Designing a minibinder against a Pirellulaceae transcobalamin-like C-terminal domain-containing protein

Target sequence: MRQTNTTAGIVLSALLLIGCGTEKVSTTETSQSGATGTVTIEIIPSDGEPLSDSIENVADGATLETVMSQVDVARVTLRGSDTTAFVESIDGLGTTSGQGWTFKVDGEYANQGIGQTQLHPPTTVTWTYGTFE

Starting binder: GFMEVIKLIEEAEKVRKDKKKAIKIFKKIEKEIPNLKKEELKEILKRLEELMKAMEYQGALKVAYLILLAEELISEQ

Predicted complex (target, then binder):
């Protein structure tokens, strides 16, 4: 008889928000999902100087595919769309059997492509040209 | 040949979650694509695009390379 009385930890959230009348709540309710923000695009080639671009006024939830189409500091070539979208090349550094562009969002590798990666500005997307396996 | 590449693409989809197996299959496809005629390459492109949709990002990049290779070979003929 496997038995245990695992008294769970504490599921506690003492979050309380008391709106003062009709005034705009400036505390927990001010999460502005309709706001825009800046997406910083860093581009790190294998043997050149890094580049950086700031894309302003990006809506929360915008895809990285959309943002990459607006980059001006380098010639970005996109191929595909939505589930097949990818960065084919940046400034002539293209996709080969062993090399290509990968990205991190705020320092974390993404497992989805650019057409499926939603951004929540402010955020930084770092592209690195490197060797795959 | 052509039918071999078609079978390799089908196998890659079946094993797409096994990175090591998929990579070996992609290498075999890469080796065979230069031997195909223009019309065969056009059909292979359709199949590679379908495969790319089924892949997670890292696998999709490998398929993207095969697509680019096939397109280049078509343009050279």
């Amino acid at each position: 008889m496997r038995q245990t009385n695992t008294t769970a930890g504490i599921v506690l959230s003492a979050l309380l928000l008391i709106g003062c009348g009709t005034e705009k709540v400036s505390t927990t309710e001010t999460s502005q999902s309709g706001a825009t923000g800046t997406v910083t695009i860093e581009i790190i080639p294998s043997d050149g100087e890094p580049l950086s671009d700031s894309i302003e006024n990006v809506a929360d939830g915008a895809t990285l595919e959309t943002v990459m189409s607006q980059v001006d500091v380098a010639r970005v070539t996109l191929r595909g769309s939505d589930t097949t979208a990818f960065v084919e090349s940046i400034d002539g550094l293209g996709t080969t059997s062993g090399q290509g562009w990968t990205f991190k969002v705020d320092g974390e590798y993404a497992n989805q492509g650019i057409g499926q990666t939603q951004l929540h500005p402010p955020t930084t997307v770092t592209w690195t040209y490197g060797t795959f396996e | 040949g052509f039918m071999e590449v078609i079978k390799l693409i089908e196998e890659a989809e079946k094993v797409r979650k096994d990175k090591k197996k998929a990579i070996k299959i992609f290498k075999k496809i890469e080796k065979e694509i230069p031997n195909l005629k223009k019309e065969e390459l056009k059909e292979i492109l359709k199949r590679l695009e379908e495969l790319m949709k089924a892949m997670e990002y890292q696998g999709a990049l490998k398929v993207a390379y095969l697509i680019l290779l096939a397109e280049e070979l078509i343009s050279e003929q």

All structures and binding outcomes here come from computation, not from measurement.

1. Tyr57Gln/Gln58Ile alters binder helix 4, where Tyr57 rests against target Phe103, Gln112 and Gly113, and Gln58 grazes Thr102. (Throughout, residues numbered 79 or higher are the target's, and the rest are the binder's.) Against the target, this form is predicted to perform far better than the starting design, and it becomes the incumbent, the design on which further mutations are made. Gln57 hydrogen-bonds to the backbone of Phe103 and Ala110, while Ile58 meets Phe132. Polar anchoring and hydrophobic packing may both contribute.

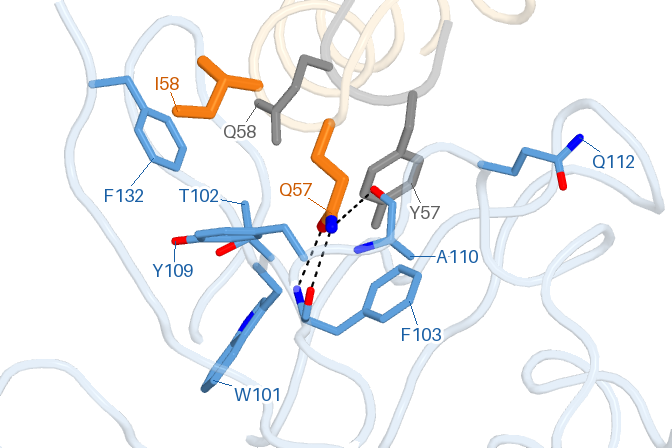
Tyr57Gln/Gln58Ile near target Phe103, Ala110 and Phe132, with old side chains gray, new ones orange and target residues blue. The close-ups each come from a single predicted structure, whose polar contacts are dashed; the discussion ignores those that don't recur across predictions.

2. Glu49Lys/Ala60Gly/Ser75Lys changes a helix 3 residue touching Thr84 and two helix 4 residues without lasting target contacts. Placed in the incumbent, these mutations leave predicted binding about where it was, and they are not kept. Lys49 still touches Thr84, suggesting that this contact cares little about charge.

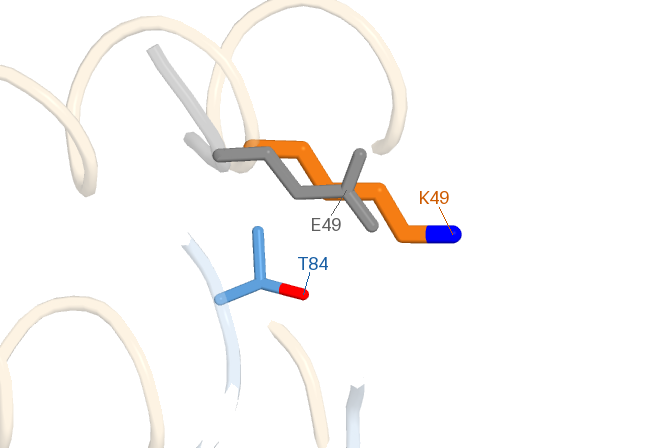
Glu49Lys beside target Thr84.

3. Ile23Met/Gln57Tyr replaces a helix 2 isoleucine lying against Glu133 and the glutamine bonded to Phe103 and Ala110. The modelled interaction suffers greatly. Met23 loses steady contact, Tyr57 trades the glutamine's hydrogen bonds for one to the Trp101 backbone, and Ile58 leaves Phe132. Tyrosine probably cannot reproduce the amide's donor and acceptor geometry, though Met23 may share the blame.

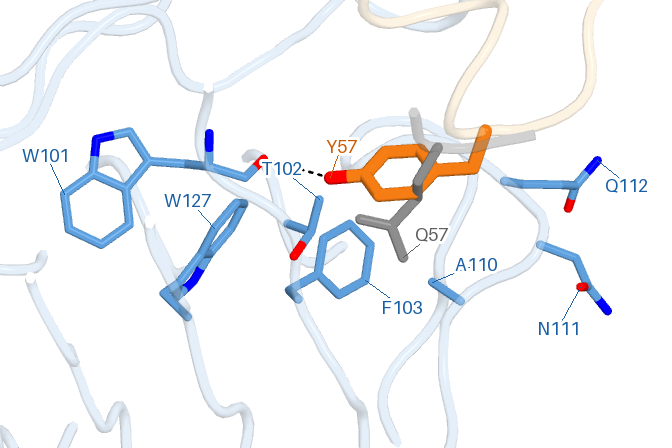
Gln57Tyr among target Trp101, Thr102, Phe103 and Ala110.

4. Tyr65Ile/Glu71Asn falls in helix 4, where Tyr65 covers the Thr95 to Ser97 loop and Glu71 forms a salt bridge with Arg79. This form is predicted to perform far worse than the incumbent. Ile65 reaches only Thr95, and neutral Asn71 has no stable partner. Reduced loop coverage and the missing charge pair are both plausible causes.

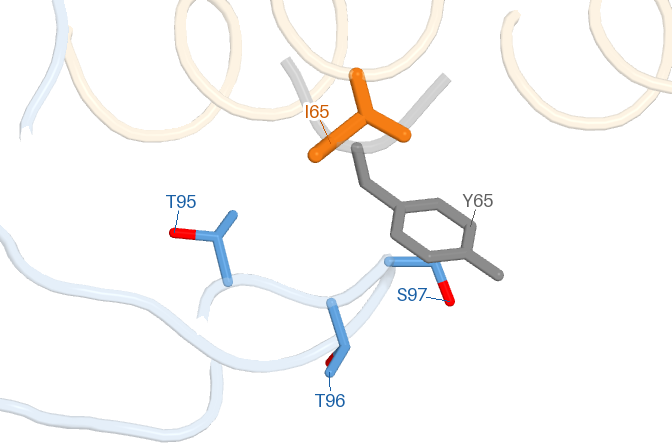
Tyr65Ile beside target Thr95, Thr96 and Ser97.

5. Ile23Arg/Leu68Tyr changes the isoleucine against Glu133 and a helix 4 leucine seated on strand residues Phe86 and Glu88. In the incumbent, the pair shifts predicted binding sharply for the worse. Arg23 gains a salt bridge to Glu133, but Tyr68 contacts Arg79 in place of the leucine's partners. A new charge pair apparently need not make up for disturbed packing.

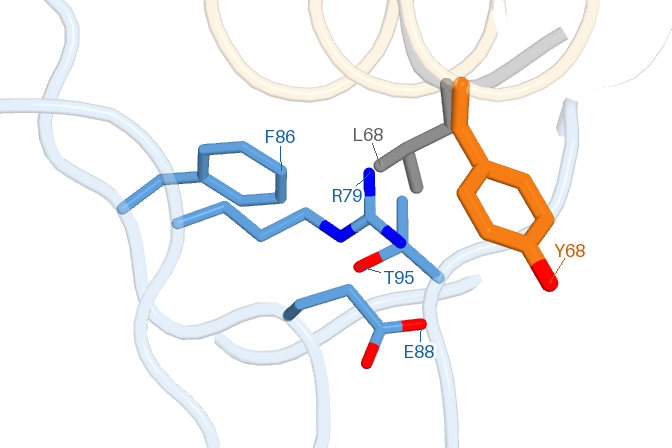
Leu68Tyr with target Arg79, Phe86, Glu88 and Thr95.

6. Gln57Glu/Leu68Phe alters the glutamine bonded to the target backbone and the leucine on Phe86 and Glu88. The computed interaction suffers badly. The binder cannot be placed reliably, so contacts offer no explanation. On chemical grounds, glutamate lacks the amide's hydrogen-bond donor, and phenylalanine may fit the leucine's site poorly.

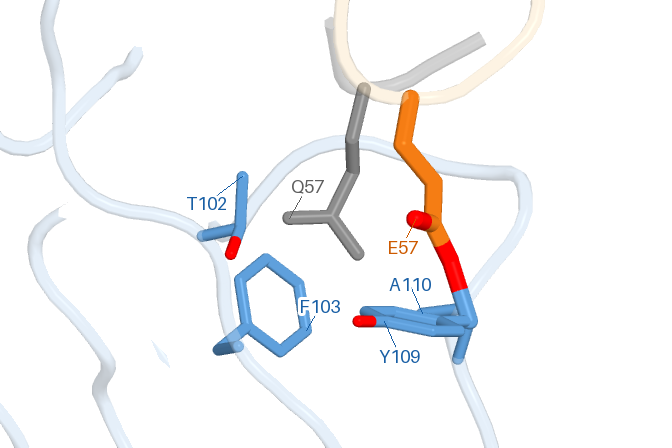
Gln57Glu with target Thr102, Phe103, Tyr109 and Ala110.

7. Glu49Lys/Met52Ile/Ala54Val lies in helix 3: Glu49 touches Thr84, Met52 touches Thr84 and Phe86, and Ala54 has no regular target partner. This form is predicted to perform better than the incumbent, and all three mutations carry forward. Ile52 keeps the methionine's partners, Lys49 only brushes Thr84, Val54 stays off the interface, and Leu61 gains Trp101. The less flexible isoleucine may pack at a lower entropic cost, but its effect is not isolated.

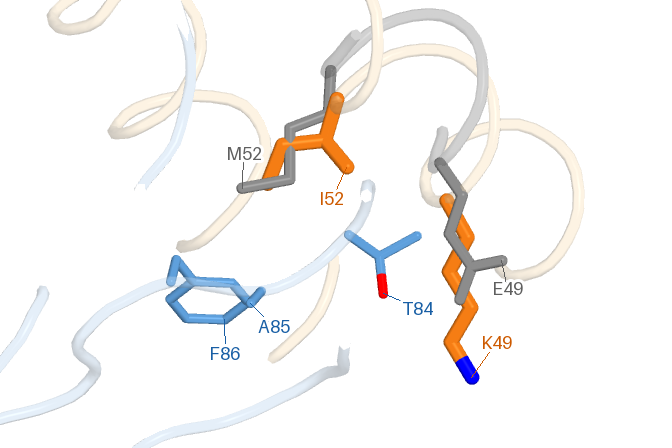
Met52Ile and Glu49Lys near target Thr84, Ala85 and Phe86.

8. Ile52Lys/Leu68Gln replaces two residues that share Phe86, with Ile52 also on Thr84 and Leu68 now also on Arg79, Glu88 and Thr95. These mutations shift predicted binding very unfavorably. Lys52 retains its neighbors and bonds to the Thr84 backbone, while Gln68 keeps only Arg79. The surface around Phe86 probably prefers nonpolar partners, since polar groups are costly to strip of water.

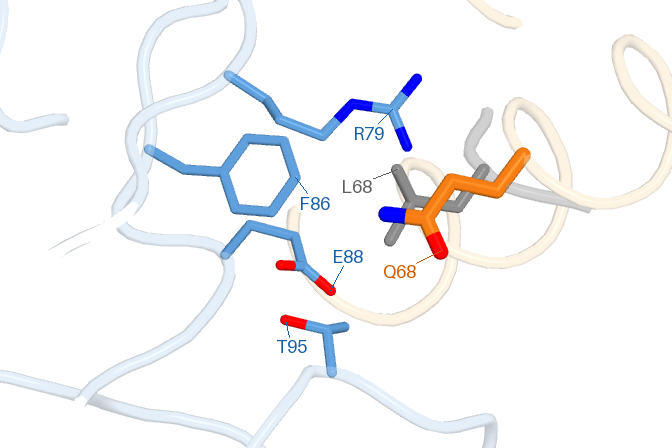
Leu68Gln with target Arg79, Phe86, Glu88 and Thr95.

9. Phe26Leu/Ala60Gly shrinks residues in helices 2 and 4, neither in sustained contact with the target. The modelled interaction benefits, and this variant becomes the incumbent. The new residues also stay off the target, but Ile23 and Lys62 gain Phe132, and Glu30 hydrogen-bonds to Ser97. The helices may settle differently around the smaller residues. Ala60Gly brings no net gain alongside its step 2 partners, which hints at a role for Leu26 without proving one.

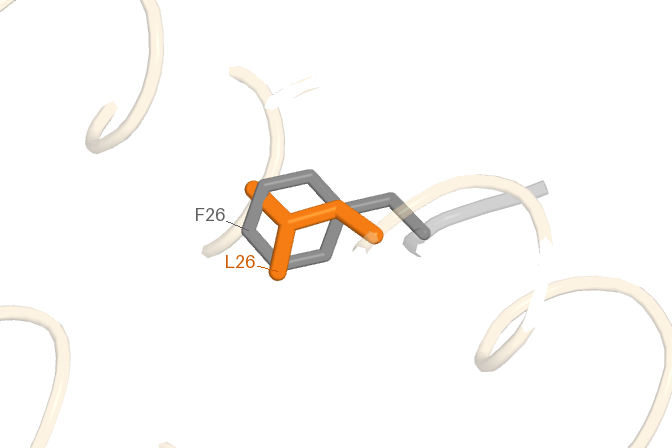
Phe26Leu, with no target residue near enough to be drawn.

10. Gln57Asn/Ile58Phe/Lys62Arg changes the backbone-bonding glutamine, the isoleucine on Phe132, and a helix 4 lysine engaging Ser97 and Phe132. This form is predicted to perform far worse than the incumbent. Phe58 and Arg62 both keep Phe132, but Asn57 merely leans on Tyr109, and the contacts just gained by Ile23 and Glu30 vanish. Asparagine, one methylene shorter, probably cannot reach the backbone of Phe103 and Ala110, although the bulkier neighbors may matter too.

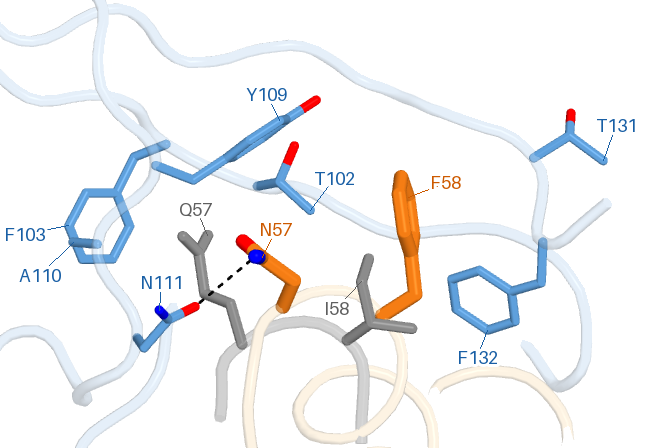
Gln57Asn/Ile58Phe near target Phe103, Tyr109, Ala110 and Phe132.

11. Ile23Val/Ile52Arg/Glu71Asp affects Ile23 on Phe132 and Glu133, Ile52 on Thr84 and Phe86, and Glu71 opposite Arg79. The predicted interaction suffers heavily. Asp71 preserves the salt bridge, but Val23 disengages, and Arg52 exchanges its packing for a hydrogen bond to the Ala85 backbone. Lost hydrophobic contact is the likeliest explanation.

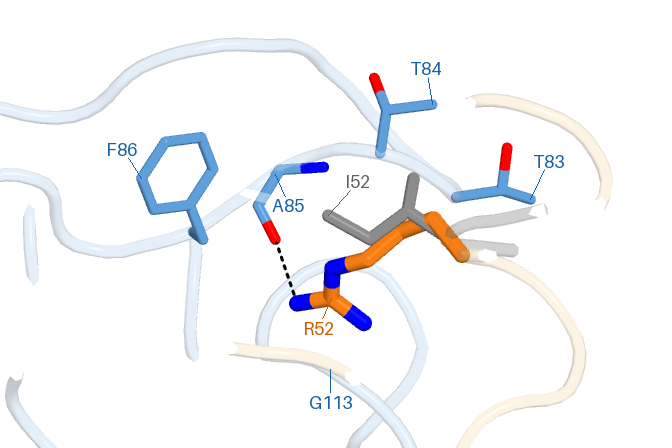
Ile52Arg beside target Thr84, Ala85 and Phe86.

12. Ile23Gln/Glu30Lys alters helix 2, where Ile23 meets Phe132 and Glu133, and Glu30 bonds to Ser97. Placed in the incumbent, the pair greatly weakens predicted binding. Gln23 only skims Glu133, Lys30 only skims Ser97, and the backbone partner of Lys62 switches from Ser97 to Glu133. Helix 2 seems to loosen its hold at both sites.

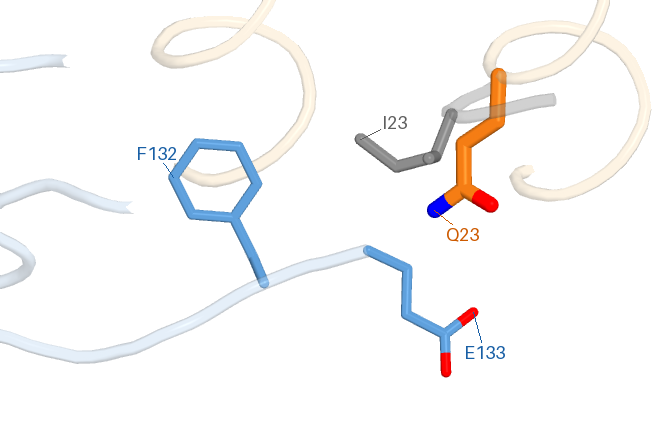
Ile23Gln beside target Phe132 and Glu133.

13. Lys27Glu/Ile52Val/Glu56Ile changes a helix 2 lysine salt-bridged to Glu133, the isoleucine on Thr84 and Phe86, and a loop residue grazing Asn111. The computed interaction suffers severely. Glu27 and Ile23 lose steady contact, Val52 misses Phe86, and Ile56 remains marginal. Repulsion between Glu27 and Glu133 may compound the shorter reach of valine.

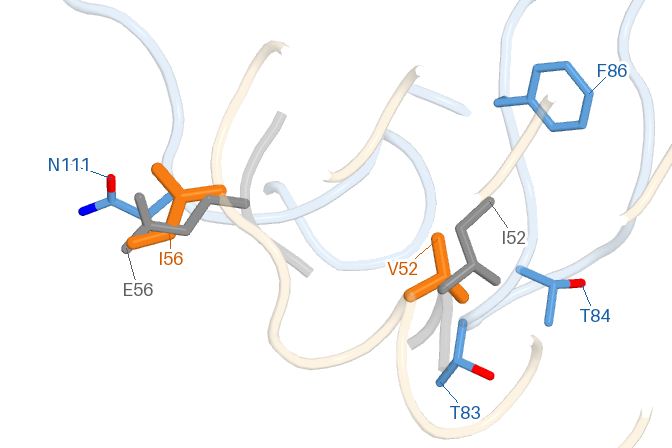
Ile52Val/Glu56Ile with target Thr84, Phe86 and Asn111.

14. Glu56Phe/Ala64Glu replaces the loop residue near Asn111 and a helix 4 alanine against Phe86. This form is predicted to perform worse than the incumbent. Phe56 spreads over Asn111, Gln112 and Gly113, and Glu64 still touches Phe86, but Ile52 loses that ring and Gln57 loses its bond to Ala110. A larger, charged residue may crowd Phe86, or Phe56 may displace the adjacent glutamine.

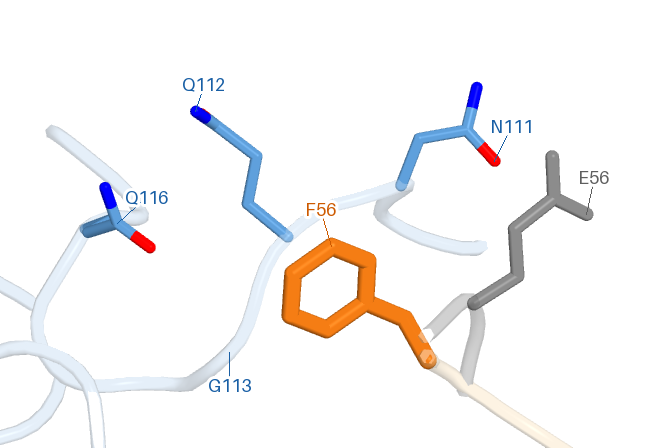
Glu56Phe near target Asn111, Gln112 and Gly113.

15. Lys62Arg/Ala64Tyr changes the lysine on Ser97 and Phe132 and the alanine on Phe86. Together they shift predicted binding steeply downward. No dependable arrangement of the complex emerges, leaving no contacts to interpret. Tyrosine may be too large for the alanine's space, though Arg62, also present in step 10, cannot be cleared.

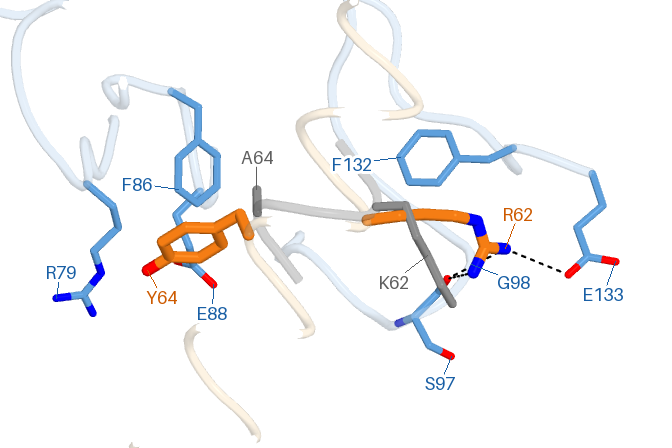
Lys62Arg/Ala64Tyr with target Phe86, Ser97 and Phe132.

16. Ile58Pro/Glu71Val replaces the helix 4 residues that rest on Phe132 and pair with Arg79, respectively. The modelled interaction suffers greatly. Pro58 still touches Phe132, but Val71 cannot form the salt bridge, Leu68 loses Arg79 and Thr95, and Ile23 loses Phe132. The missing charge probably matters, and proline may also distort the start of the helix.

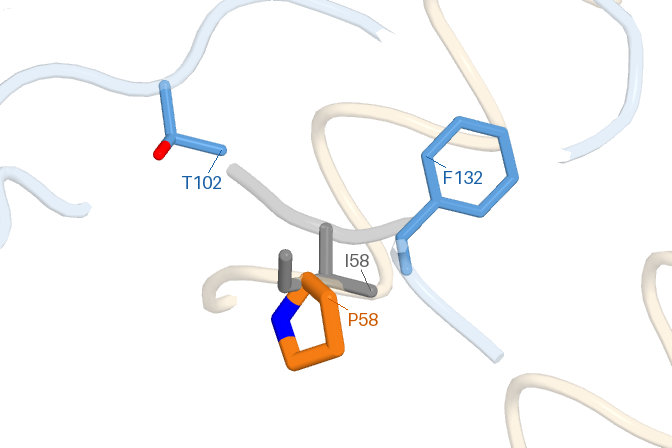
Ile58Pro beside target Thr102 and Phe132.

The best design is the incumbent from step 9, carrying Phe26Leu/Glu49Lys/Met52Ile/Ala54Val/Tyr57Gln/Gln58Ile/Ala60Gly. It is predicted to bind far better than the starting design, with a confidently modelled interface.

Final binder: GFMEVIKLIEEAEKVRKDKKKAIKILKKIEKEIPNLKKEELKEILKRLKELIKVMEQIGGLKVAYLILLAEELISEQ

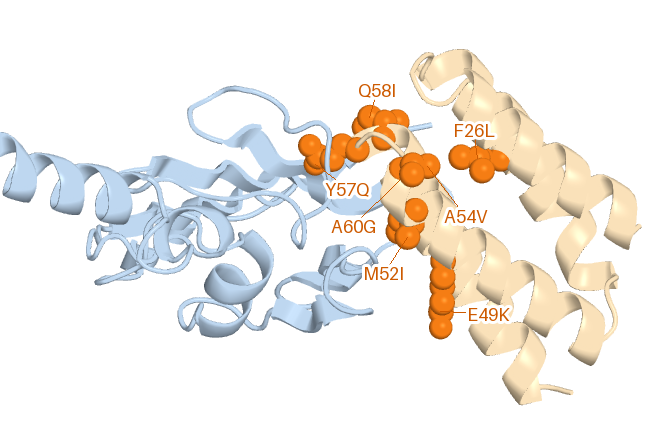
The final complex, with the target pale blue, the binder pale orange and side chains that differ from the start as orange spheres.

Because every step combines mutations, preferences at single positions are inferences. The predictions favor an interface carried mainly by binder helix 4, with glutamine at 57 to bond to the backbone of target Phe103 and Ala110. Around target Phe86 they favor aliphatic side chains of fitting size: Ile52, Leu68 and a small Ala64. Target Phe132 takes hydrophobic Ile23, Ile58 and Leu61, along with Lys62. The target's Thr95 to Ser97 loop suits aromatic Tyr65 and hydrogen bonds from Glu30 and Lys62, while binder Lys27 and Glu71 complement the charges of Glu133 and Arg79. Away from direct contact, the smaller pair Leu26 and Gly60 is favored.

The predictions argue against charged or polar groups facing Phe86, aromatic rings at 64 or 68, replacing Gln57 or Ile23, and giving up either salt bridge. An added contact is a poor trade when established packing is lost with it.